User: The target is the DUF4105 domain-containing protein from the Citrobacter freundii complex.

Target sequence: MQSIDPFGLDTLILSGRPTDGNPLGHSAMAFTGKGVYSYATSTKRGGDVITYLTDQARRRDTTAYTIKTTPEQEKEMINYINKNYKADASDYGYITHNCATMVIDAMDQAGVARDTINTILIPKDYGGDVMPGMPSFLPSTVSMIAGMSSSASSEFLPKNGAIPTNFTNFNHE

Starting binder: MKYLRQVKEGDLTQKPTEISEKEFKELADDVREYVKKLGRESRFDFNDPISLVENFFAAFGIKITLKEI

This is the structural model for those sequences.
Amino acid sequence: MQSIDPFGLDTLILSGRPTDGNPLGHSAMAFTGKGVYSYATSTKRGGDVITYLTDQARRRDTTAYTIKTTPEQEKEMINYINKNYKADASDYGYITHNCATMVIDAMDQAGVARDTINTILIPKDYGGDVMPGMPSFLPSTVSMIAGMSSSASSEFLPKNGAIPTNFTNFNHE
Amino acid sequence: MKYLRQVKEGDLTQKPTEISEKEFKELADDVREYVKKLGRESRFDFNDPISLVENFFAAFGIKITLKEI
């Protein structure tokens, strides 16, 4: 049987609600067939998406946004994350280099949701008196970008809820 | 020296959480760097790190309260 790659066209943006120990919330990504990428947590890169979502559900609601991507965009995002965000999170910065900046920077690098990013984010060289947008270090900014970009595809995963099996599509084969 | 941090965003008020002096100083340093990149140094008191952090987050609709303990 001749096969083409049936994977690689969806990227998940995983938006975890704030908790006492994580007061601004948490942002992570998953890629079709490539697993989950959650910076500055115990989750290993490329780890099992069902395990990640189950662990998150023990403490908070998660909204999963699906954005259509190409295999080239997914490769570019993963390469960017691996190059610029250390796996041991030794380069972590609360405002400058965190779970939210990882998601937005990877998306911007790969041209994913770029029009929405440009609409929502503060311009890099902004020096004016009024905040013209949202900062990239907030998980809520990630959620706003993902929600405005995902045309009809989000799924609410309540705290203590079962994780739907369709998310296995994002695990490694 | 330690700090109690409490975050309130919209109707959600979280329990106060203890953070170390090291964690607080790192947060304040990050806020200073970010404010400099935005060109907004004159809007914040860089010599009052509690006020700096609280006012910085308030600009984004997040009430963060820091109290030295």
């Amino acid at each position: 049987m001749q096969s083409i790659d049936p994977f690689g066209l969806d990227t998940l943006i995983l938006s975890g609600r704030p908790t006492d120990g994580n007061p601004l919330g948490h942002s992570a990504m998953a890629f079709t067939g490539k697993g989950v990428y959650s910076y500055a947590t115990s989750t290993k890169r490329g780890g099992d998406v069902i395990t990640y979502l189950t662990d998150q559900a023990r403490r908070r609601d998660t909204t999963a946004y699906t954005i259509k991507t190409t295999p080239e965009q997914e490769k570019e995002m993963i390469n960017y994350i691996n190059k610029n965000y250390k796996a041991d999170a030794s380069d972590y910065g609360y405002i400058t280099h965190n779970c939210a900046t990882m998601v937005i920077d990877a998306m911007d690098q790969a041209g994913v949701a770029r029009d929405t990013i440009n609409t929502i984010l503060i311009p890099k060289d902004y020096g004016g008196d009024v905040m013209p947008g949202m900062p990239s270090f907030l998980p809520s900014t990630v959620s706003m970008i993902a929600g405005m970009s995902s045309s009809a595809s989000s799924e609410f995963l309540p705290k203590n809820g079962a994780i739907p099996t369709n998310f296995t599509n994002f695990n490694h084969e | 020296m330690k700090y109690l941090r409490q975050v309130k965003e919209g109707d959600l008020t979280q329990k106060p959480t203890e953070i170390s002096e090291k964690e607080f100083k790192e947060l304040a340093d990050d806020v200073r760097e970010y404010v400099k990149k935005l060109g907004r140094e004159s809007r914040f008191d860089f010599n009052d790190p509690i006020s700096l952090v609280e006012n910085f987050f308030a600009a984004f609709g997040i009430k963060i309260t820091l109290k030295e303990i």

All structures and outcomes here come from computation, not from measurements of binding.

The first variant makes the replacements V31Y and F60H. Binder V31 rests against target I95, and binder F60 against target I122, M131, P135 and F137. How does it fare?

Model: The pair is predicted to be deleterious, so the starting binder remains the working design. The model cannot place the variant reliably. Tyrosine may crowd I95, or polar histidine may suit F60's greasy surroundings poorly.

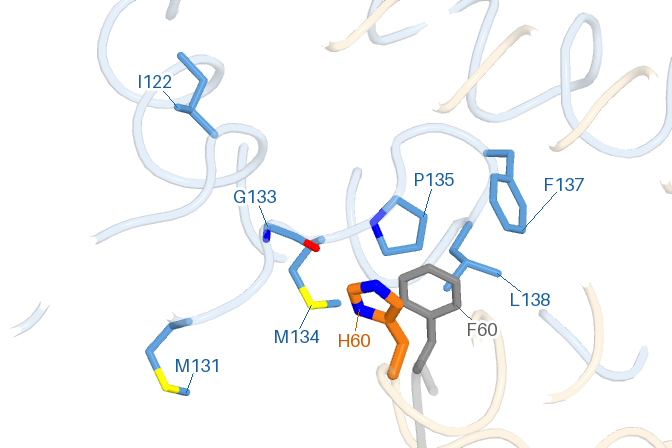
F60H near target I122, M131, P135 and F137, with the old side chain gray, the new one orange and target residues blue. Each close-up shows one of several predicted models, with close polar atoms joined by dashes; a bond that most other predictions lack is treated as absent in the text.

User: What about E33K? This glutamate in the binder's first helix only grazes target T96.

Model: It is a predicted gain, and the variant becomes the working design. The lysine also just grazes T96, but binder D30 adds hydrogen bonds to that threonine's backbone and side chain. Binder Q14 moves its hydrogen bond from the backbone of target P23 to that of D20. The benefit may be indirect, perhaps from removing a negative charge one turn from D30.

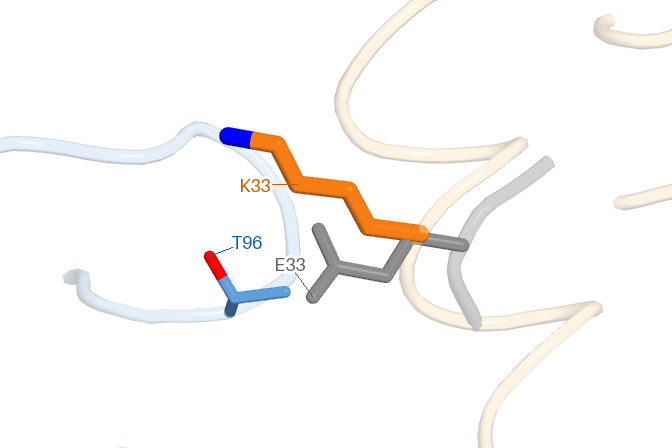
E33K beside target T96.

User: Binder I62, in a loop, lies against target L24 and L138. What does I62V do?

Model: It makes a poorer predicted binder, so I62 stays. Valine keeps L138 but loses L24, and binder T17 loses its hydrogen bond to target D20. Isoleucine's extra carbon probably lets it span both leucines.

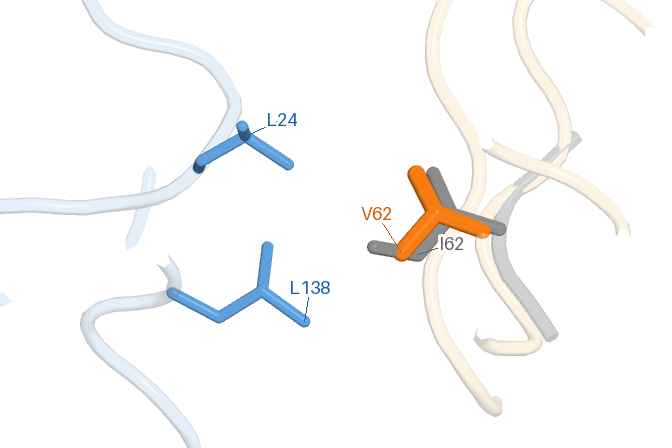
I62V with target L24 and L138.

User: Suppose L12V, L27V and Y34I come together. Binder L12 touches target P18, L27 touches target Y94 and I95, and Y34 touches target I95 and F137.

Model: That brings a large predicted loss and is dropped. No dependable pose emerges. All three side chains shrink and branch nearer the backbone, which may loosen the packing, though none can be blamed individually.

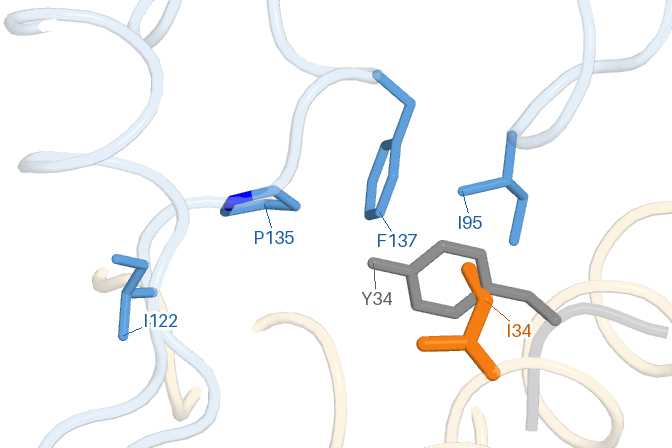
Y34I among target I95, I122, P135 and F137.

User: And L27F alone, at the first-helix leucine that meets target Y94 and I95?

Model: The variant is far less likely to bind, by the model, so leucine is retained. With no trustworthy pose, the cause is uncertain, but a rigid ring may not fit where leucine does. Being hydrophobic is apparently not enough here.

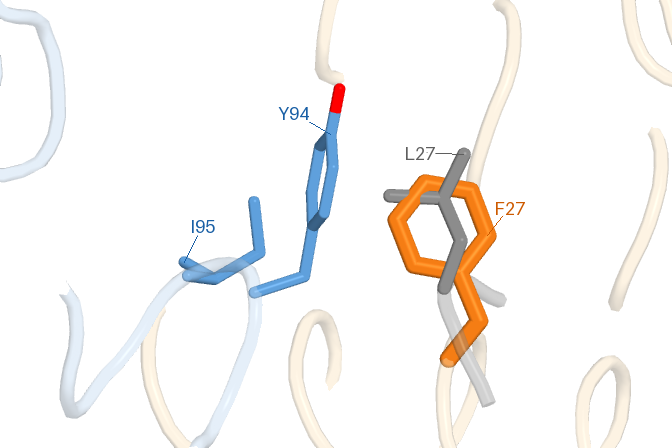
L27F next to target Y94 and I95.

User: How about K15N with F60M? Binder K15 leans on target D20 and hydrogen-bonds to it through its own backbone, while F60 covers the target's hydrophobic patch around P135 and F137.

Model: The combination is predicted to be very harmful and is set aside. Its placement is unresolved. Asparagine could keep a backbone bond but removes a positive charge near D20, and flexible methionine lacks phenylalanine's flat face. Either could matter.

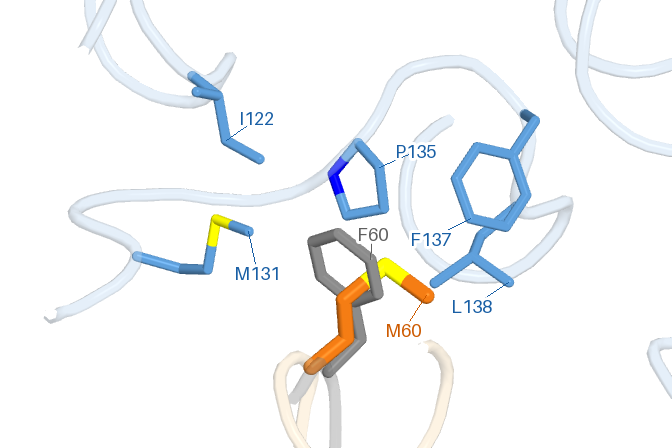
F60M, with the variant laid onto the earlier design's pose, near target I122, M131, P135 and F137.

User: What happens with V31T and F60V? Binder V31 contacts target I95, and F60 reaches from the second helix to target I122, M131, P135 and F137.

Model: The result is a much poorer predicted binder, and neither is kept. The model settles on no clear arrangement. Threonine may put a hydroxyl against nonpolar I95, and valine is probably too short to cover F60's patch.

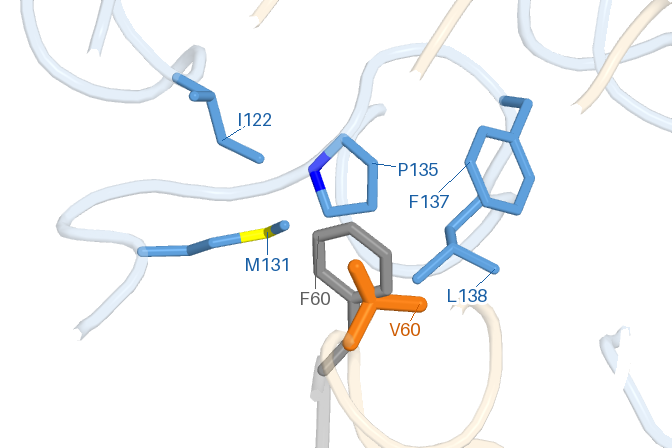
F60V facing target I122, M131, P135 and F137.

User: Take L12M and T17G, both in binder strands. L12 sits on target P18, and T17 hydrogen-bonds to the backbone of target D20.

Model: Together they are predicted to be strongly deleterious, leaving the working design unchanged. The pose is too uncertain to read. Glycine has no side chain for hydrogen bonding and tends to destabilize strands, although methionine may contribute too.

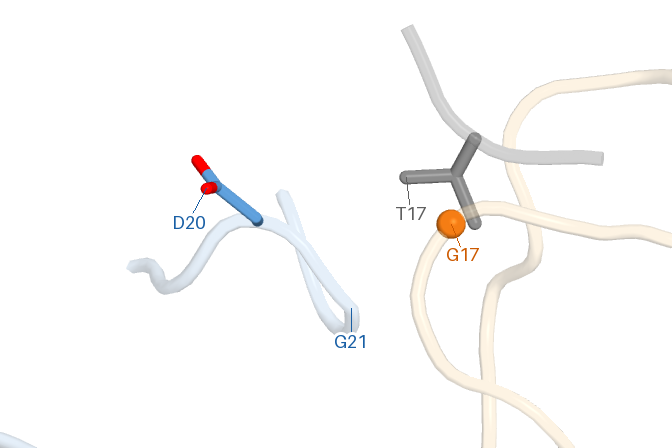
T17G beside target D20 and G21.

User: Binder D30 lies against target G93, I95 and T96, hydrogen-bonding to the backbone of Y94, I95 and T96 and to the T96 side chain. What does D30V do?

Model: The predicted loss is severe, so D30 stays. No convincing complex forms in the model. A carboxylate is well suited to accepting hydrogen bonds from a loop's exposed backbone amides. Valine's side chain accepts none, which probably removes an anchor.

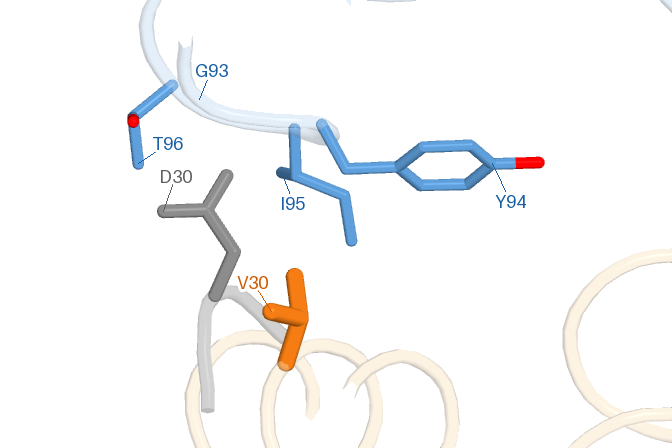
D30V at the target loop G93, Y94, I95 and T96.

User: What of K33Q and R43N? Binder K33 brushes target T96, and binder R43 forms a salt bridge with target D129.

Model: The model makes this variant much less likely to bind, and it is discarded. It has no reliable pose. Asparagine cannot supply the salt bridge, a plausible cause, but the charge at position 33 disappears as well.

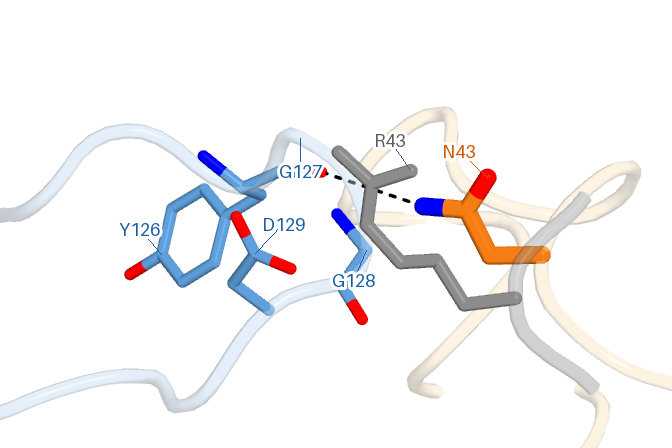
R43N near target Y126, G127, G128 and D129.

User: Consider Q14K, R40K and F60W. Binder Q14 touches target P23 and bonds to the D20 backbone. Binder R40 contacts target Y126, D129 and M131 and bonds to the G128 and D129 backbone. F60 occupies its hydrophobic patch.

Model: The set is predicted to be highly harmful and is not adopted. The new contacts cannot be determined. Lysine lacks arginine's broad hydrogen-bonding group, and tryptophan may be too bulky, but the effects cannot be separated.

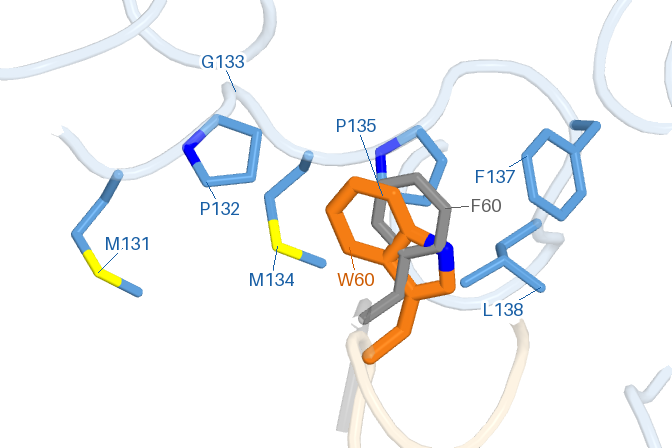
F60W against target M131, P135, F137 and L138.

User: And R5P, K37N and F60H? Binder R5 rests on target P23, K37 has no lasting target contact, and F60 meets target I122, M131, P135 and F137.

Model: This is a heavy predicted loss, so none carries forward. The binder's position is again uncertain. Proline may disrupt the first strand, asparagine may weaken the helix, and histidine makes a greasy contact more polar.

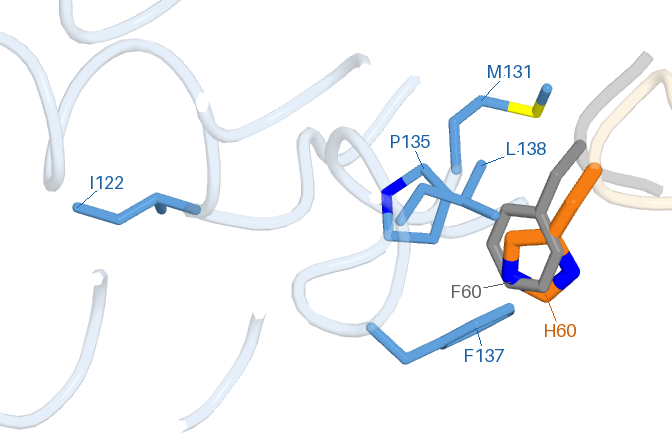
F60H among target I122, M131, P135, F137 and L138.

User: How do R5E and L38T fare? Binder R5 touches target P23, while binder L38 only skims target Y126 and M131.

Model: They are predicted to be harmful, and the working design stands. Neither new residue holds a steady contact. Binder Q14 also loses its bond to target D20, binder E23 leaves target Y94, and binder F57 leaves target F137. Shorter side chains may let the interface loosen at its edges.

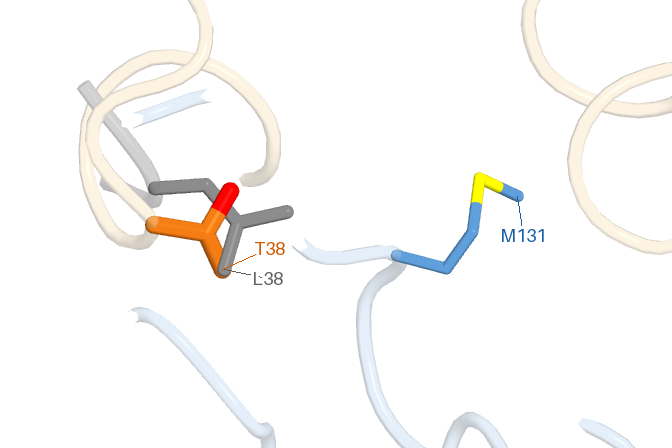
L38T near target M131.

User: What about Q14F with E26D? Binder Q14 touches target P23 and bonds to the D20 backbone, and binder E26 lies against target Y94.

Model: This variant is a better predicted binder and becomes the working design. F14 gives up the hydrogen bond but spreads across target P18, T19, D20 and P23, while D26 keeps Y94. Binder L12, E23 and F57 lose contact with target P18, Y94 and F137, respectively. Aromatic rings pack well against prolines, which may explain the gain, though E26D could share the credit.

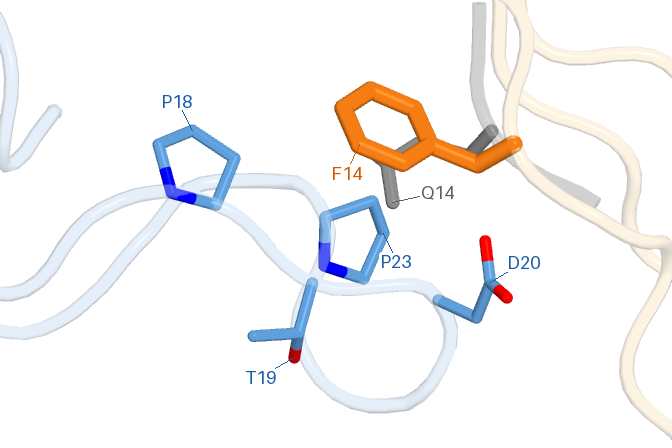
Q14F with target P18, T19, D20 and P23.

User: Now T17Q, K37R and L38R. Binder T17 bonds to the backbone of target D20, K37 makes no persistent contact, and L38 now rests on target M131.

Model: The trio is predicted to be beneficial and joins the working design. Q17 packs against target D20 and G21 in place of the hydrogen bond. R37 grazes target T96, and R38 lightly meets target I122, P123 and Y126. Binder K33 and Y34 settle against T96, while binder R40 loses M131 and its bond to D129. Longer side chains may broaden the interface, but these mixed changes single out no cause.

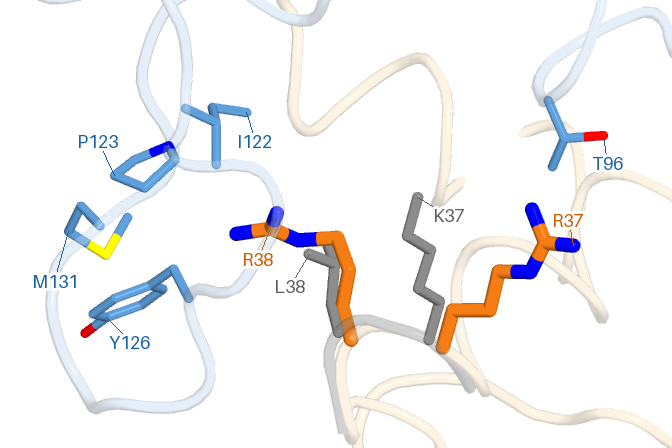
L38R and K37R near target T96, I122, P123, Y126 and M131.

User: Which design is best overall?

Model: That last variant, which carries Q14F, T17Q, E26D, E33K, K37R and L38R. It is a far better predicted binder than the start, with a confidently modelled interface.

Final binder: MKYLRQVKEGDLTFKPQEISEKEFKDLADDVRKYVKRRGRESRFDFNDPISLVENFFAAFGIKITLKEI

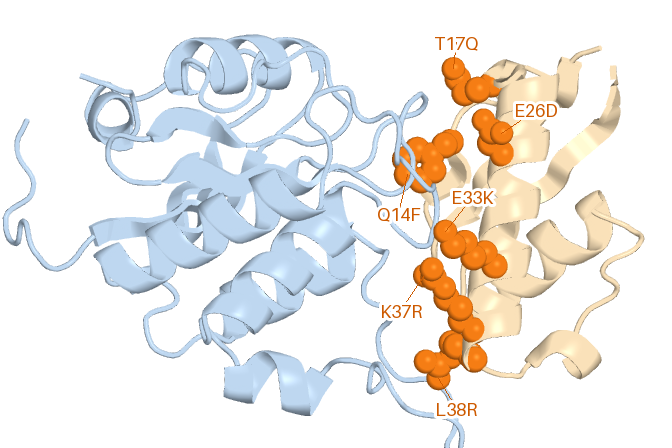
The final complex, with the target pale blue, the binder pale orange and side chains that differ from the start as orange spheres.

User: What does this target want from a binder?

Model: The predictions favor aspartate at binder position 30, hydrogen-bonding to the target's Y94–T96 loop, with binder L27, V31, Y34, F56 and F57 packed around target I95. They also favor F60 against target P135 and F137, and I62 spanning target L24 and L138.

Along target P18–P23, the favored binder has an aromatic ring at 14, K15's backbone bond to D20 and glutamine at 17. Lysine is preferred to glutamate at 33. Arginines at 37, 38, 40 and 43 remain in the best design, though none is tested alone.

The clearest things to avoid are valine at 30 or 62 and phenylalanine at 27. Every variant replacing F60 is also a predicted loss, but each carries other replacements, so that warning is less certain.